Biochemist: The target is macrophage migration inhibitory factor (MIF) from Geotoga petraea: MPYINLKGFEEDKAISEKIVSKISEITEKPKKYIMFSNEENKISFNNKSGYLLEYRQIGELEYDKKLKIVKEITKILQEKNIHPEDIYFIFDFYPRENWGWNNKLFG

The starting nanobody is: QVQLQESGGGLVQAGGSLRLSCAASGNSLDEYDFGWYRQAPGKEREFVAGIDDDDTNYADSVKGRFTISRDNAKNTVYLQMNSLKPEDTAVYYCAAYDVMKDRPYWGQGTQVTVSS

Structural biologist: Every complex discussed here is a computed model, so structures and binding outcomes alike are predictions, not measurements.

Biochemist: Numbering each chain sequentially, the first round is D33K in CDR1. What happens?

Structural biologist: Binder Asp33 forms a salt bridge with MIF's Lys32 and hydrogen-bonds to its Tyr33. With lysine, computed binding goes down. No reliable pose emerges, perhaps because Lys32 repels the new positive charge.

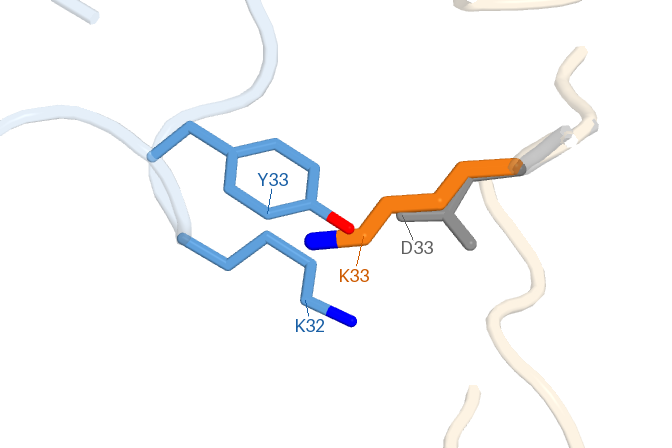
D33K overlaid on the earlier pose, with the old side chain gray, the new one orange, and target Lys32 and Tyr33 blue. These views use one predicted model apiece and draw its polar contacts as dashes; some don't hold up in repeat predictions, and the text doesn't count them.

Biochemist: What about D102T, in CDR3?

Structural biologist: Binder Asp102 pairs with target Lys29, hydrogen-bonds to Met1's backbone and touches Ile58. Threonine is predicted to bind worse. The binder's placement becomes uncertain, suggesting that the carboxylate anchors it.

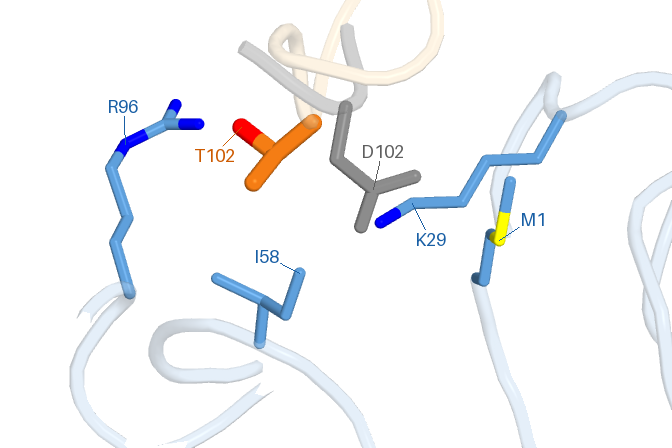
D102T overlaid on the earlier pose, near target Met1, Lys29 and Ile58.

Biochemist: And N57D/M100S/K101E together?

Structural biologist: CDR2's Asn57 has no steady partner. CDR3's Met100 and Lys101 make backbone hydrogen bonds to target Arg96, and Met100 rests against target Phe106. The combination is superior by the score and becomes the incumbent. Asp57 pairs with target Lys31, Ser100 only grazes Phe106, and Glu101 keeps the backbone bond. Added negative charge plausibly suits this basic surface, though no single substitution can be credited.

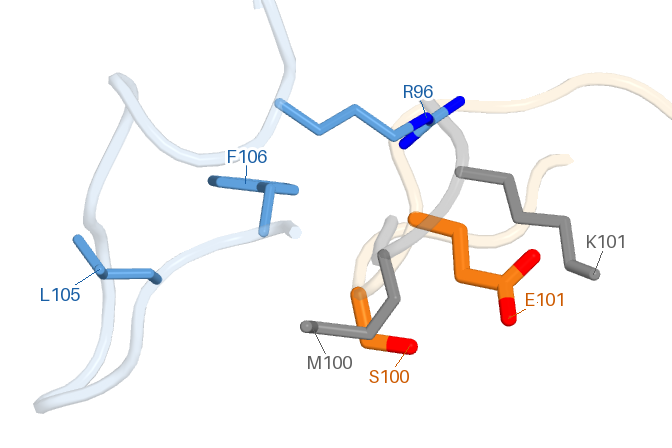
M100S and K101E beside target Arg96, Leu105 and Phe106.

Biochemist: How does Y97Q fare?

Structural biologist: Tyr97, in CDR3, lies against target Pro30 and Tyr33. The predicted effect is negative. Glutamine keeps Tyr33 but loses Pro30, and binder Asp102 loses bonds to target Met1 and Lys29, so the ring may help position the loop.

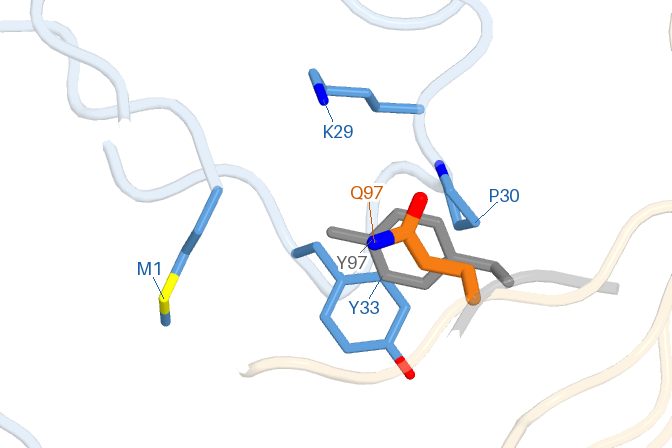
Y97Q with target Lys29, Pro30 and Tyr33.

Biochemist: What does D55N do?

Structural biologist: Asp55, in CDR2, just brushes target Lys32. Computed binding is about the same, and the incumbent stays. Asparagine finds no lasting contact, consistent with a peripheral position.

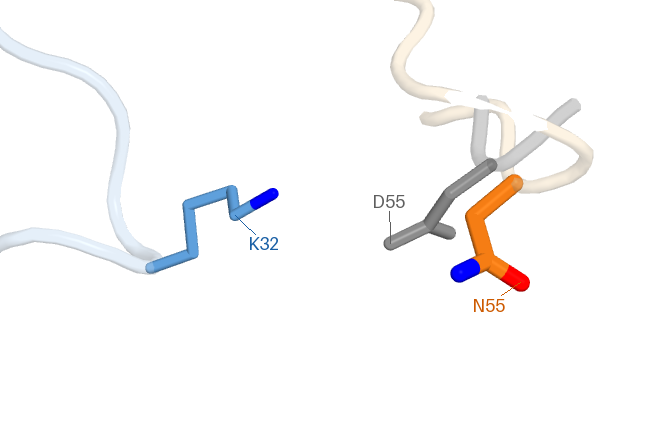
D55N near target Lys32.

Biochemist: And Y97T, replacing the ring that meets target Pro30 and Tyr33?

Structural biologist: It is inferior by the score. The model cannot place the binder with confidence; threonine is probably too short to cover that patch.

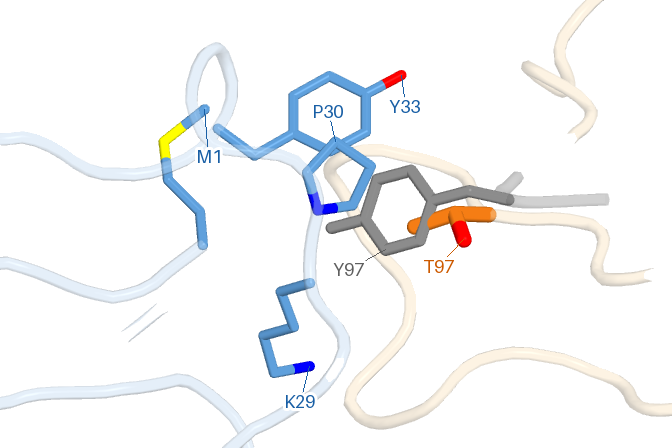
Y97T with target Lys29, Pro30 and Tyr33.

Biochemist: What comes of D102Y?

Structural biologist: The incumbent's Asp102 bonds to target Met1 and Lys29 and touches Ile58 and Phe106. Computed binding goes down. Tyrosine reaches target Ile58 and Gly59, but the pose shifts and the salt bridges to target Lys29 and Lys31 disappear. Packing apparently cannot replace the charge.

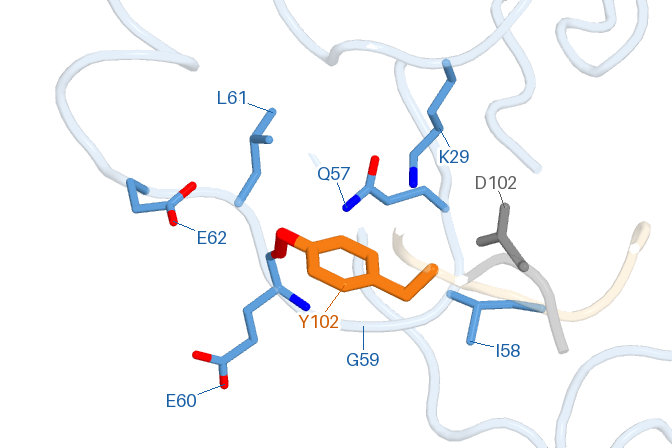
D102Y among target Lys29, Ile58 and Gly59.

Biochemist: And D102V, at that same partner of target Met1 and Lys29?

Structural biologist: Valine is predicted to bind worse. It yields no dependable pose, presumably because its side chain offers neither charge nor hydrogen bonding.

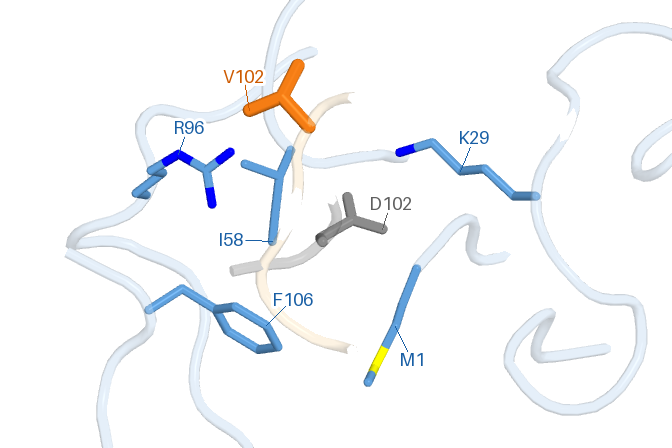
D102V overlaid on the earlier pose, near target Met1, Lys29 and Ile58.

Biochemist: How about V99A?

Structural biologist: Val99, in CDR3, sits against target Tyr33 and Trp101. The predicted effect is positive, and alanine is carried forward. It retains Tyr33 and adds no contact; a smaller group may simply fit more easily beside those rings.

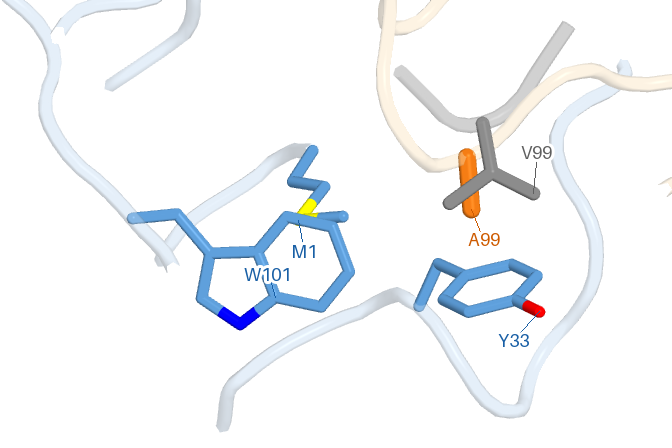
V99A beside target Met1, Tyr33 and Trp101.

Biochemist: What happens with Y97F?

Structural biologist: This removes the hydroxyl from the ring contacting target Pro30 and Tyr33. It is inferior to the incumbent by the score. Phenylalanine keeps both contacts, but the binder moves and its Asp57 loses target Lys31. The hydroxyl may help set the orientation.

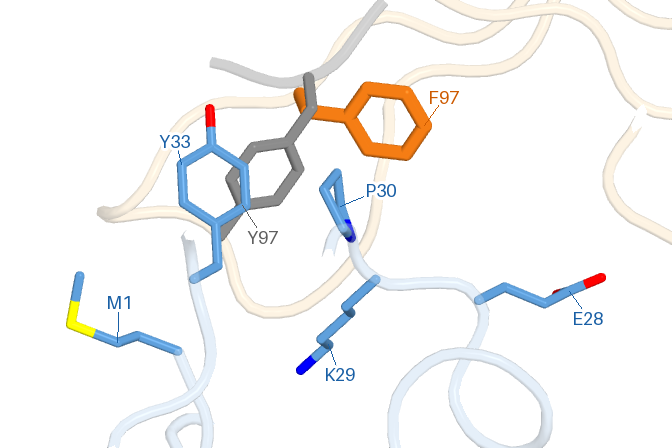
Y97F with target Glu28, Pro30 and Tyr33.

Biochemist: And the S100L round?

Structural biologist: Binder Ser100 only skims target Trp101 and Phe106. With leucine, computed binding goes down. It packs against Trp101, but binder Asp102 loses touch with target Ile58 and Phe106, so the bulk may displace the loop.

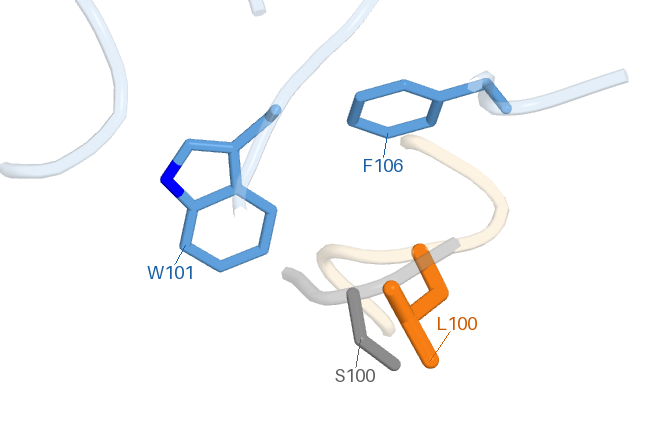
S100L beside target Trp101 and Phe106.

Biochemist: What does D33A give?

Structural biologist: In the incumbent, Asp33 touches and hydrogen-bonds to target Tyr33, without its original salt bridge. Alanine is predicted to bind better and is kept. It makes little contact itself, but binder Asp52 now hydrogen-bonds to Tyr33, and binder Tyr97 reaches target Lys29. A small residue seems to make room for its neighbors.

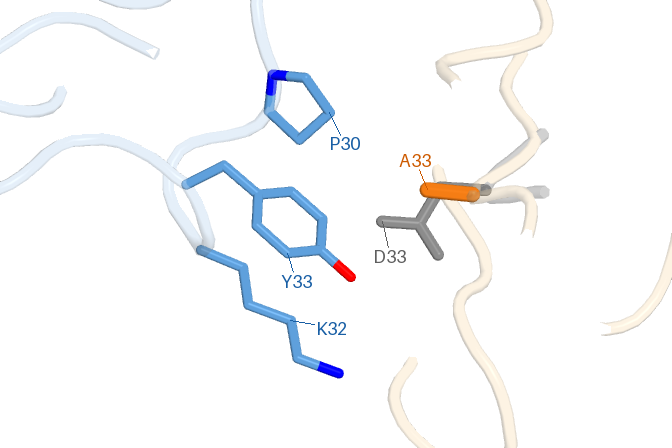
D33A near target Pro30, Lys32 and Tyr33.

Biochemist: What about F34M, next door in CDR1?

Structural biologist: Phe34 makes no steady contact with MIF. Computed binding goes up, giving a new incumbent. Methionine makes none either, so the contacts leave this unexplained.

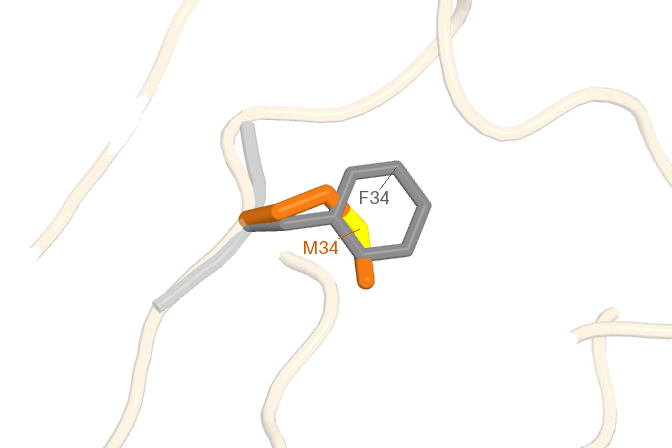
F34M, with no target residue close enough to draw.

Biochemist: And P104S, in CDR3?

Structural biologist: Pro104 has no regular partner on MIF. Serine is superior by the score and is retained. It also lacks a partner, but binder Arg103 now leans on target Arg96, possibly because removing proline frees the loop.

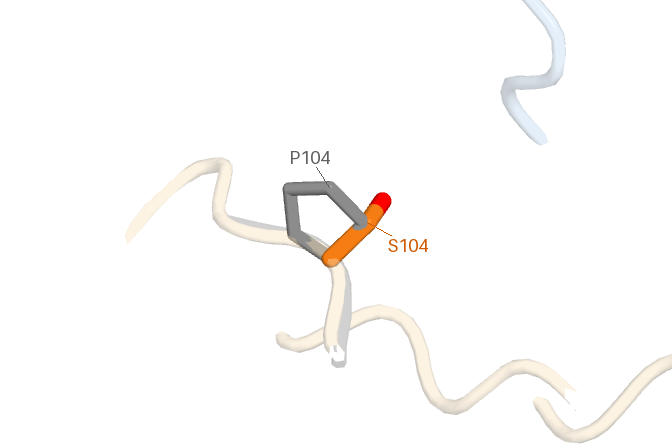
P104S, with no target residue in drawing range.

Biochemist: How does D52E compare?

Structural biologist: Asp52, in CDR2, pairs with target Lys32 and hydrogen-bonds to Tyr33. The predicted effect is neutral, so aspartate remains. Glutamate preserves both interactions, although binder Asp53 loses its bridge to Lys32. Either acid seems to serve.

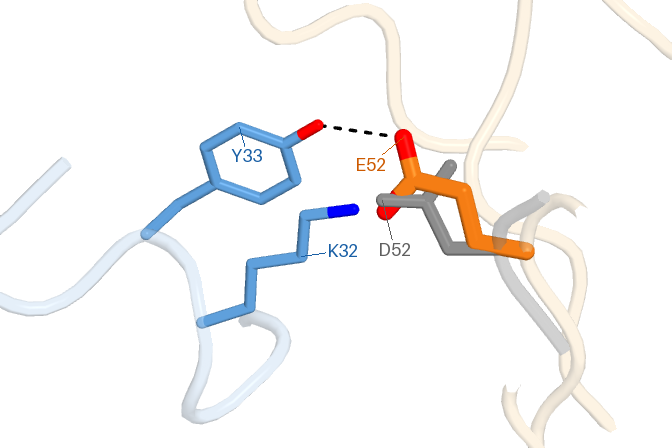
D52E beside target Lys32 and Tyr33.

Biochemist: What follows from A33V/D102W/R103Y?

Structural biologist: Binder Ala33 touches target Pro30, Asp102 holds target Met1 and Lys29, and Arg103 lies against target Arg96 despite their like charges. This variant is predicted to bind far worse. Val33 adds target Tyr33, Tyr103 loses contact, and Trp102 spreads from target Met1 to Ile58 without aspartate's polar bonds. Losing those bonds is a likely contributor, though the round does not isolate it.

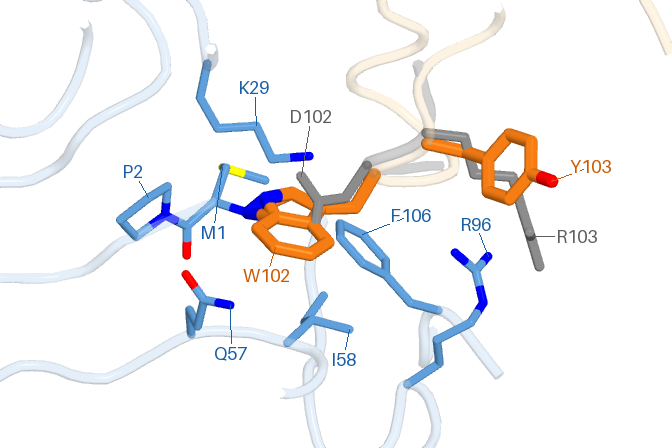
D102W and R103Y among target Met1, Lys29, Ile58 and Arg96.

Biochemist: And D52I/Y97I/E101D?

Structural biologist: Binder Asp52 bonds to target Lys32 and Tyr33, Tyr97 covers target Lys29, Pro30 and Tyr33, and Glu101 has a backbone bond to target Arg96. Computed binding goes down. Asp101 keeps that bond, but Ile52 offers only packing and Ile97 misses Lys29. Either loss could be responsible.

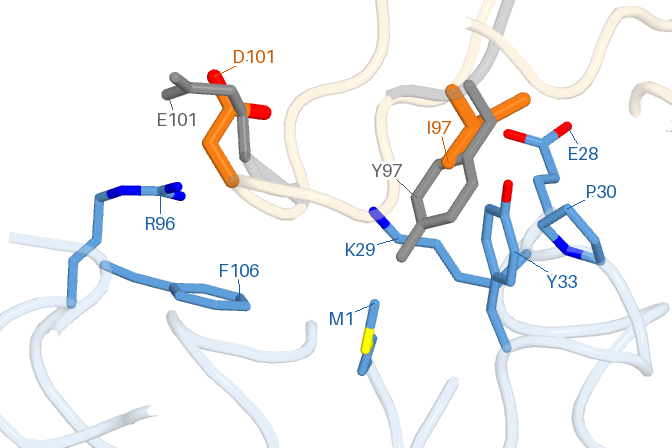
Y97I and E101D with target Lys29, Pro30, Tyr33 and Arg96.

Biochemist: What about D52Y/Y97L/A99E?

Structural biologist: Binder Asp52 and Tyr97 start with those same contacts, while Ala99 nestles against target Tyr33 and Trp101. The predicted effect is strongly negative. No trustworthy pose results, so I can only infer a combined cost from removing a salt bridge and Tyr97's ring while pushing charge against aromatic residues.

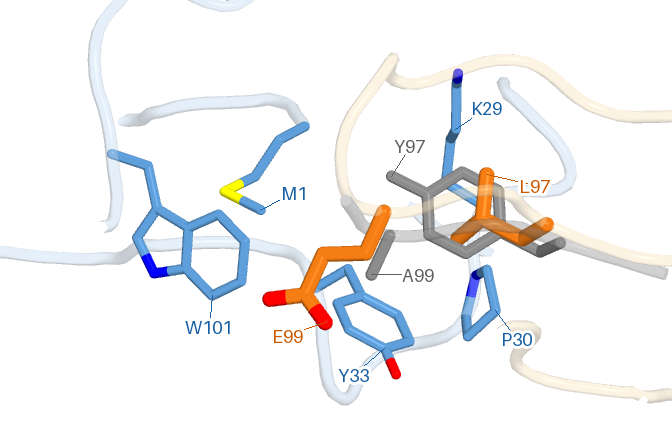
A99E and Y97L near target Pro30, Tyr33 and Trp101.

Biochemist: Which design is best overall?

Structural biologist: The one carrying D33A/F34M/N57D/V99A/M100S/K101E/P104S, which has a confidently modeled interface and is predicted to bind far better than the start: QVQLQESGGGLVQAGGSLRLSCAASGNSLDEYAMGWYRQAPGKEREFVAGIDDDDTDYADSVKGRFTISRDNAKNTVYLQMNSLKPEDTAVYYCAAYDASEDRSYWGQGTQVTVSS

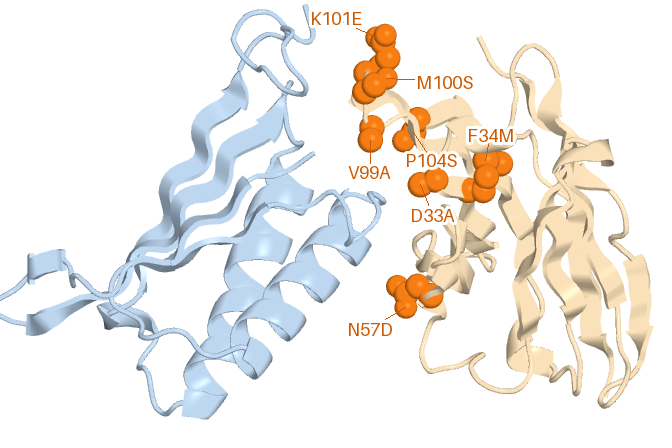
The final complex, with MIF pale blue, the nanobody pale orange and the substituted side chains as orange spheres.

Biochemist: So what does this target want from a binder?

Structural biologist: The predictions favor acids facing its lysines: binder Asp102 at target Lys29, Asp52, Asp53 and Asp55 around target Lys32, and Asp57 at target Lys31. They favor tyrosine at binder position 97, covering MIF's Pro30 and Tyr33. The framework also contributes, though untested by substitution, with Glu44 at target Lys68 and Tyr37, Arg45 and Trp106 around target Glu28.

Small side chains are preferred nearby, namely alanine at binder positions 33 and 99 and serine at 100 and 104, while methionine at 34 helps for unclear reasons. The models argue against lysine at 33, leucine at 100 and, most consistently, replacing Tyr97 or Asp102.